Designing a minibinder against an SCO4402 family protein

How does a small helical protein grip a surface where acidic side chains lie among aromatic and aliphatic ones? Covering the nonpolar groups is favorable, but a carboxylate taken out of water needs a new partner. This site on an SCO4402 family protein from Rhodanobacteraceae poses that problem. All structures and binding effects here are predictions, and none of these binders has been made or assayed.

Target sequence: MADLDKHYDMNVSASWKREEMIGLLEELSDRSTQERLWIRLESYPLSSGIDDVFHFFFDDTDLAQDVNSEIGHILSNASEAVAIRNLCNALDNLCQDLGDVGSGAYISHPDWPSLVHLAQAALIVLQKPS

Starting binder: MSTKGEKLTPLERIVYHRAKIALHRDAIAAGTLSEGQRRRALALIEMYRLHVEDVQRRHAEELRRALA

Structure prediction before any mutation:
């Protein structure tokens, strides 16, 4: 509730999905937040973890499957689409390597710091005026 | 790839989001949340509800057949 009207972007039609995306990217961008919320479960009983990330990018949106189709809906321009494609490719590669395992295995993977960097880069792009 | 190997069907997406709603409703009902946590839980419930509605709109025919 505290994030109402946080990001006005006249080029998107699905602002509630965009706000969900930004929240997930904020968690993905910060290892200490992942340790607190995903591993130590300091948000318990509130749900937080790698499964929420995969459900959003791969199941509930077309961001992983067809990022360009989300321009005008969740994303406002091609620069955002490139940043999200890079992130989703990294998530897909991790999923191919690890499979259906918990958050601990994901954040312990040697390529996880690279994924964190991609989430940080995406947040920077998403904060720029289009 | 929400099961991290296979994409969920529309019905599975609805079940997933409804389970999240129930989880957060139970947390609110337990009375153990801080004020900030309770506000966050209510926001998440609304977000999951919007996802259920979105799935239902996008996949109405498929869901109708699956639930018949």
């Amino acid at each position: 509730m505290a994030d109402l009207d946080k990001h006005y972007d006249m080029n998107v039609s699905a602002s509630w999905k965009r706000e969900e995306m930004i929240g997930l990217l904020e968690e993905l961008s910060d290892r200490s937040t992942q340790e607190r919320l995903w591993i130590r479960l300091e948000s318990y009983p509130l749900s937080s973890g790698i499964d929420d990330v995969f459900h959003f990018f791969f199941d509930d949106t077309d961001l992983a499957q067809d990022v360009n189709s989300e321009i005008g809906h969740i994303l406002s321009n091609a620069s955002e689409a490139v940043a999200i494609r890079n992130l989703c490719n990294a998530l897909d590669n991790l999923c191919q390597d690890l499979g259906d395992v918990g958050s601990g295995a994901y954040i312990s993977h040697p390529d996880w710091p690279s994924l964190v960097h991609l989430a940080q880069a995406a947040l920077i792009v998403l904060q720029k005026p289009s | 790839m929400s099961t991290k190997g296979e994409k969920l069907t529309p019905l599975e997406r609805i079940v997933y989001h409804r389970a999240k709603i129930a989880l957060h409703r139970d947390a609110i009902a337990a009375g153990t949340l801080s004020e900030g946590q309770r506000r966050r839980a209510l926001a998440l419930i609304e977000m999951y509800r919007l996802h259920v509605e979105d799935v239902q709109r996008r996949h109405a025919e498929e869901l109708r057949r699956a639930l018949a």

Each trial mutates the parent, meaning the best design so far. Residues belong to the binder unless marked as the target's.

1. What happens with methionine in place of Arg13, isoleucine in place of Lys20, lysine in place of Arg40 and tyrosine in place of Leu42? Result: The variant is far less likely to bind, by the model, and has no reliable pose. Losing the first helix's salt bridges, from Arg13 to target Asp60 and Lys20 to target Asp52, may contribute.

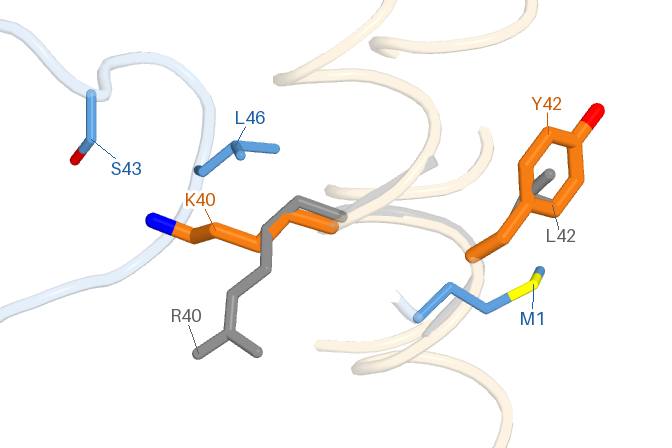
Lysine in place of Arg40 and tyrosine in place of Leu42, overlaid on the parent's pose near target Met1, Ser43 and Leu46, with old side chains gray, new ones orange and target residues blue. Only one of the repeated predictions is pictured each time, with dashes for its possible hydrogen bonds; only those that persist from model to model count as bonds in the text.

2. What about valine in place of Lys20, valine in place of Leu42 and glutamate in place of Asp54? Result: The set is predicted to be strongly deleterious, and its placement is uncertain. Valine cannot reproduce Lys20's salt bridge to target Asp52, while the longer glutamate might disturb the pairing with target Lys17.

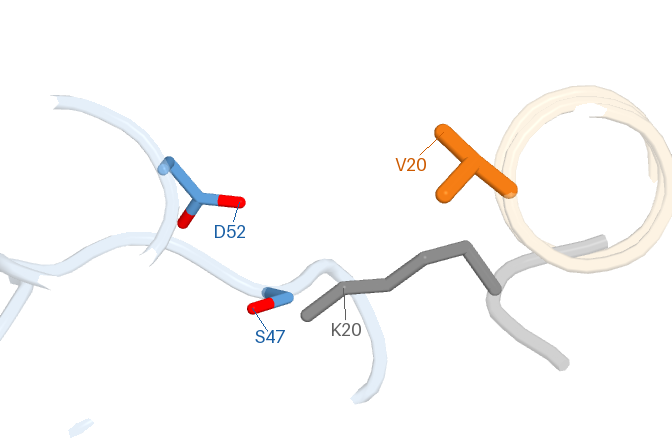
Valine in place of Lys20, near target Ser47 and Asp52.

3. How does the binder fare with glutamine in place of Met1, arginine in place of Lys4, leucine in place of Tyr16 and glutamate in place of Leu50? Result: The modelled interaction gets weaker. Arg4, in the N-terminal loop, keeps the salt bridges to target Asp51 and Asp100 and adds hydrogen bonds. The costs apparently outweigh this: Gln1 leaves target Phe58, Leu16 cannot hydrogen-bond to target Asp52, and Glu50 puts a charge against target Trp16.

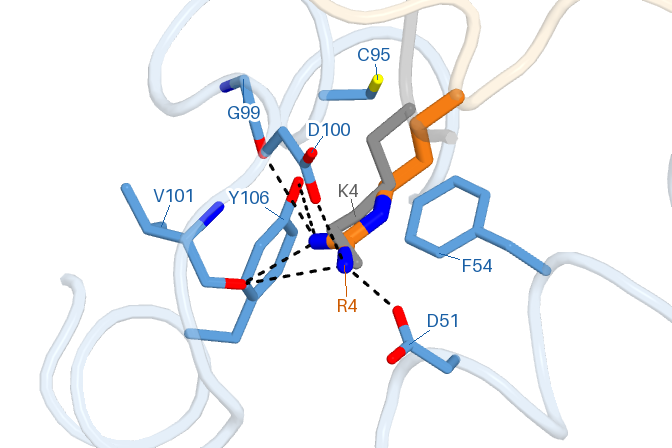
Arginine in place of Lys4, near target Asp51, Asp100 and Tyr106.

4. What follows from leucine in place of His24, glutamate in place of Gln37 and alanine in place of His59? Result: The combination is predicted to be beneficial and becomes the parent. Leu24, on the first helix, gives up a hydrogen bond to the backbone of target Ser47 and rests against target Pro45 and Leu46. Glu37 and Leu44 also settle against that leucine, while Ala59 makes no consistent contact. Better coverage of this nonpolar loop plausibly explains the gain.

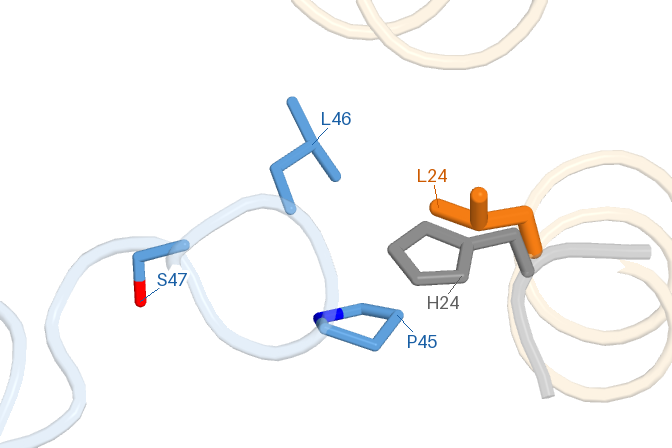
Leucine in place of His24, near target Pro45, Leu46 and Ser47.

5. What is the effect of alanine in place of Arg13, valine in place of Leu23, aspartate in place of Glu37 and glutamine in place of Ala41? Result: This design scores far below the parent. Ala13 loses the links to target Asp59 and Asp60, residues 37 and 40 come off target Leu46, and Leu24 leaves target Pro45. Damage in either region could be responsible.

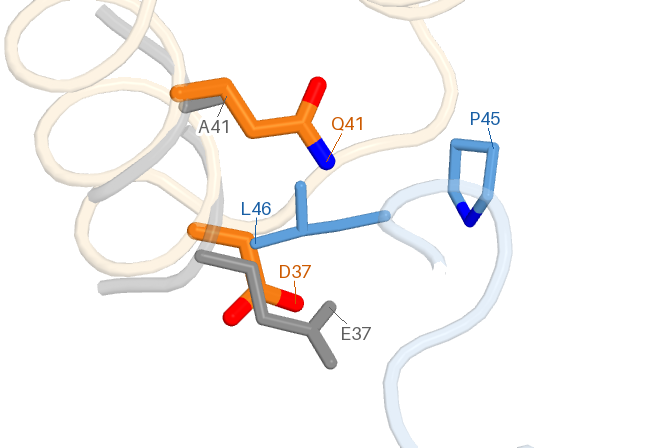
Glutamine in place of Ala41 and aspartate in place of Glu37, near target Pro45 and Leu46.

6. What comes of tyrosine in place of both Leu8 and Leu33? Result: The pair is predicted to be neutral, so the parent stays. The binder shifts, with Tyr8 reaching target Phe54, Tyr33 meeting target Leu46 and Lys7 pairing with target Asp92. Losses elsewhere, including Arg13's salt bridge, seem to cancel these gains.

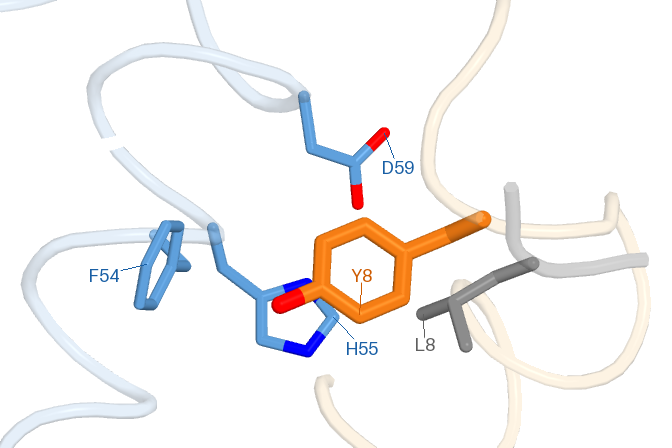
Tyrosine in place of Leu8, near target Phe54, His55 and Asp59, with the parent overlaid on the new pose.

7. What happens with arginine in place of Lys4, aspartate in place of Glu6, tryptophan in place of Leu44 and arginine in place of Asp54? Result: A much weaker binder is expected, with no dependable pose. Judging from the parent, Arg54 could repel target Lys17, and the bulky Trp44 could crowd target Leu46.

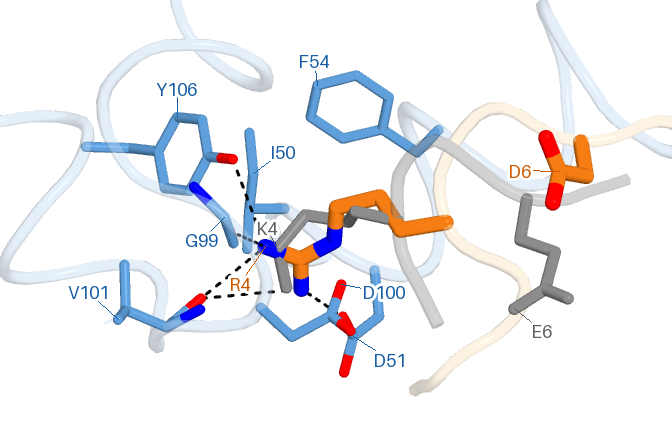
Arginine in place of Lys4 and aspartate in place of Glu6, with target Asp51, Phe54 and Asp100.

8. What about histidine in place of Lys4, asparagine in place of Arg13, arginine in place of His17 and serine in place of Glu37? Result: The modelled interaction gets much weaker. Positions 4 and 13 lose their salt bridges, and Ser37 only grazes target Leu46. New bridges from Arg17 to target Glu20 and Asp60 apparently fail to compensate.

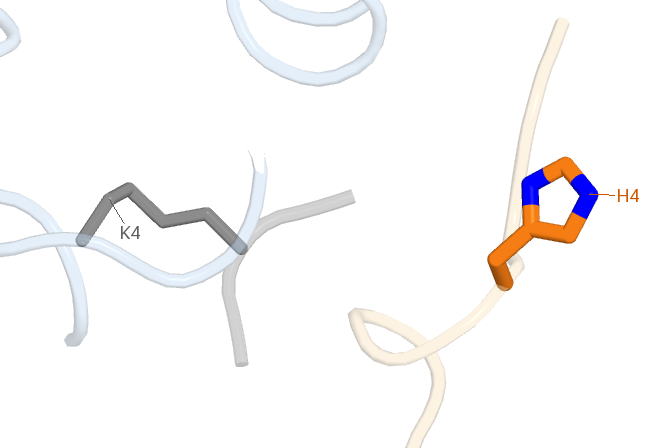
Histidine in place of Lys4, with the parent overlaid on the new pose.

9. What follows from arginine in place of both Lys4 and Leu24, histidine in place of Arg40 and asparagine in place of Ala41? Result: By the model, binding is far less likely. Arg4 keeps its acidic partners, but position 24 loses target Pro45, and positions 40 and 44 lose target Leu46. Uncovering that nonpolar loop is the likelier cause.

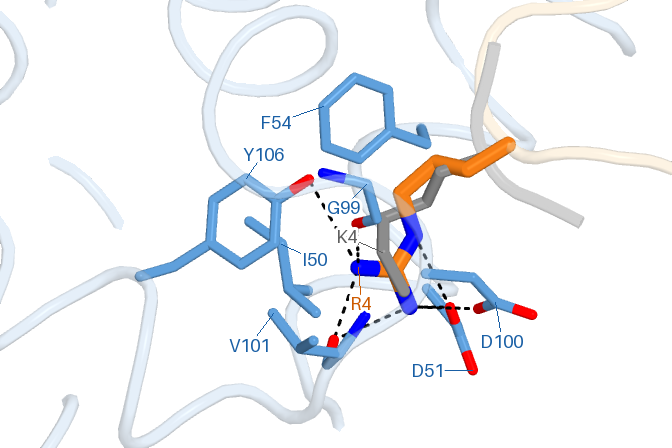
Arginine in place of Lys4, near target Asp51, Phe54 and Asp100.

10. How does the binder fare with asparagine in place of Tyr16, methionine in place of Leu33 and glutamine in place of His51? Result: It scores far below the parent. The short Asn16 loses the hydrogen bond to target Asp52 and most contact with target His55, while Gln51 lets go of target Glu20. Met33 reaches target Leu46, seemingly too little in return.

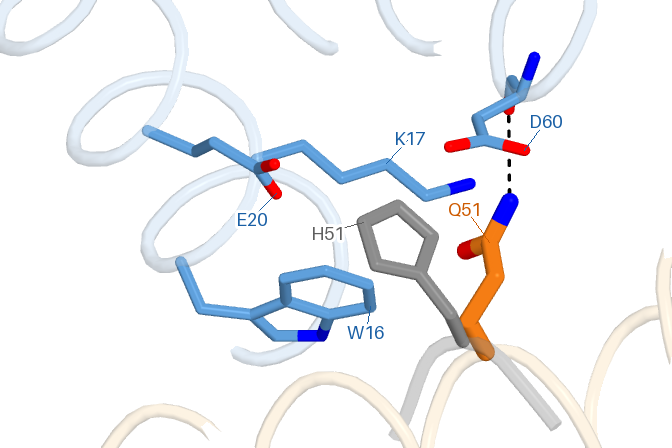
Glutamine in place of His51, near target Trp16, Glu20 and Asp60.

11. What comes of glutamine in place of Ser2, arginine in place of Lys7, phenylalanine in place of Leu23 and leucine in place of Asp54? Result: These mutations are predicted to be strongly deleterious. The contacts do not readily explain this, since Arg7 gains hydrogen bonds and a salt bridge to target Asp62, and Phe23 covers target Tyr44 and Pro45. Possible costs are Asp54's lost bridge to target Lys17 and Arg40's departure from target Leu46.

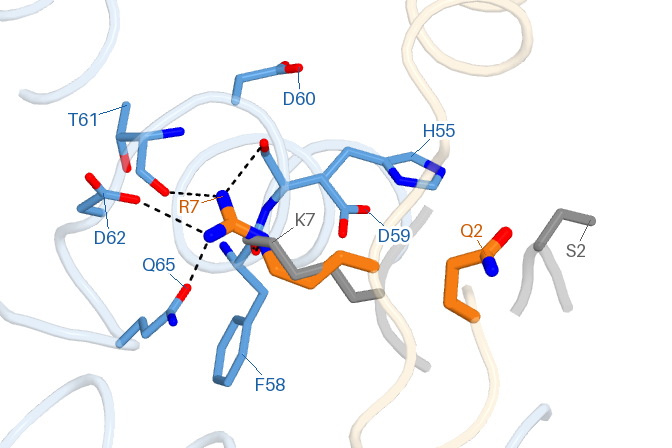
Arginine in place of Lys7 and glutamine in place of Ser2, with target Phe58, Asp59 and Asp62.

12. What is the effect of alanine in place of Lys4 and glutamate in place of Met47? Result: The variant is expected to be a much weaker binder. Ala4 abandons target Asp51 and Asp100, with nothing in the loop taking over, and Glu47 brings negative charge beside target Glu20. Either could outweigh Arg58's new bridge to target Asp62.

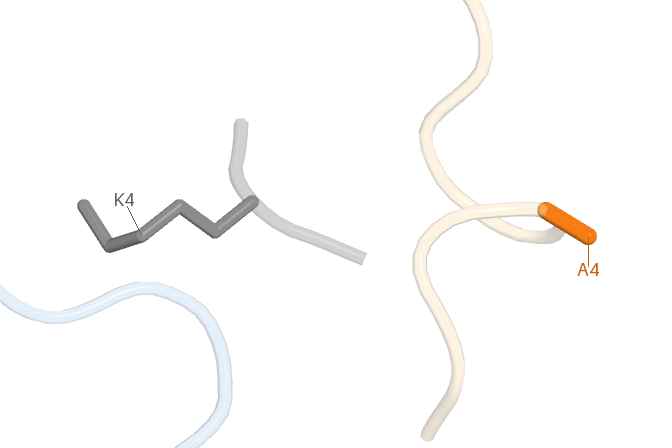
Alanine in place of Lys4, with the parent overlaid on the new pose.

13. What happens with methionine in place of Arg13 and tyrosine in place of Arg57? Result: The modelled interaction gets far weaker. Met13 lies against target Asp59 but loses the hydrogen bond to its backbone and the bridge to target Asp60. Tyr57 meets target His7, apparently without making up the loss. Both mutations also remove positive charge near an acidic site.

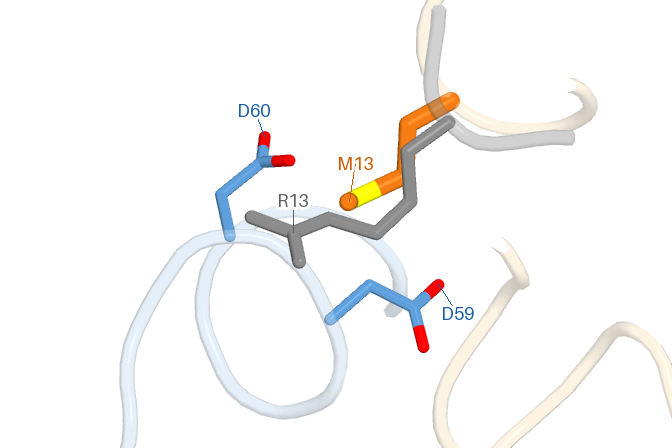
Methionine in place of Arg13, near target Asp59 and Asp60.

14. What about phenylalanine in place of Lys4, glutamate in place of Lys20, isoleucine in place of Leu33 and alanine in place of Leu50? Result: The design scores far below the parent and cannot be placed reliably. Phe4 cannot form salt bridges, Glu20 probably repels target Asp52, and Ala50 would cover less of target Trp16.

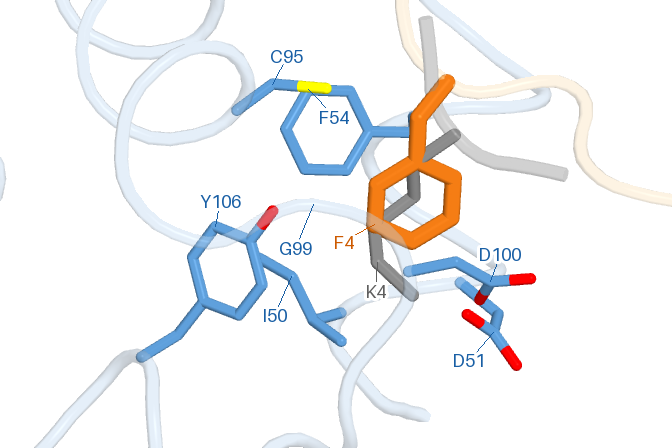
Phenylalanine in place of Lys4, near target Asp51, Phe54 and Asp100.

15. What comes of serine in place of Gly5 and histidine in place of Tyr48? Result: This variant is more likely to bind, by the model, and becomes the parent. Where glycine only brushes target Cys95, Ser5 fits against target Phe54, Phe58 and Cys95 and hydrogen-bonds to target Asp92. His48 has no consistent target contact, though an indirect contribution remains possible.

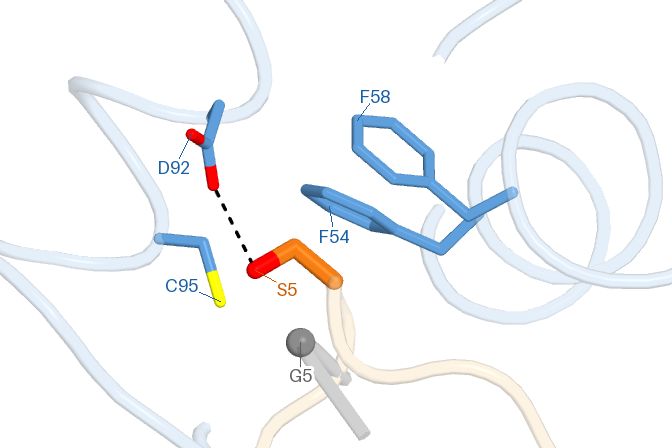
Serine in place of Gly5, near target Phe54, Phe58, Asp92 and Cys95.

16. What follows from arginine in place of Ser2, threonine in place of Lys4, isoleucine in place of Arg13 and lysine in place of Arg40? Result: A stronger binder is expected, and all four mutations are kept. Thr4 and Ile13 give up their predecessors' salt bridges, though Ile13 still touches target Asp59 and Lys40 stays on target Leu46. Position 2, previously unengaged, now bridges to target Asp59, lies along target Phe54 and Cys95, and pairs backbone to backbone with target Asp100. This new anchor may offset the losses, but no variant isolates it.

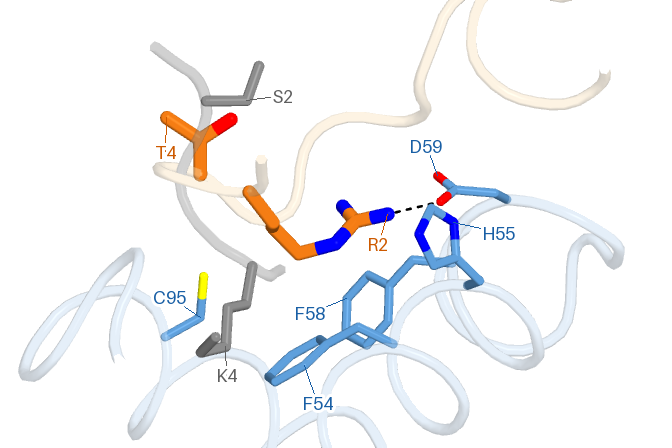
Threonine in place of Lys4 and arginine in place of Ser2, near target Phe54, Asp59 and Cys95, with the parent overlaid on the new pose.

The best design combines the mutations of trials 4, 15 and 16. It scores far above the starting binder, and its interface is predicted with confidence.

Final sequence: MRTTSEKLTPLEIIVYHRAKIALLRDAIAAGTLSEGERRKALALIEMHRLHVEDVQRRAAEELRRALA

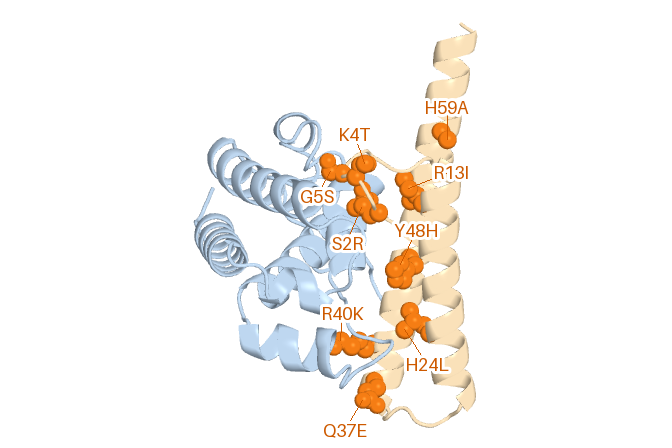
The final complex, with the target pale blue, the binder pale orange and side chains that differ from the start as orange spheres.

What does this target want from a binder? The predictions favor positive charges and hydrogen-bond donors opposite its acids: Arg2 at target Asp59, Ser5 at target Asp92, Lys7 at target Asp62, Tyr16 and Lys20 at target Asp52, His17 at target Asp60, and His51 at target Glu20. Asp54 supplies the negative partner for target Lys17. They also favor nonpolar cover, with Leu24 and Leu44 on the target's Pro45 and Leu46 loop, helped by the long side chains at 37 and 40, and Met47 and Leu50 on target Trp16.

Because the mutations come in groups, individual roles remain inferences. The predictions argue against placing like charges together, uncovering target Leu46, or replacing Tyr16, Lys20 or Asp54. Designs that lose the positive charge at position 4 or 13 fare poorly, except for the one in which Arg2 provides another anchor.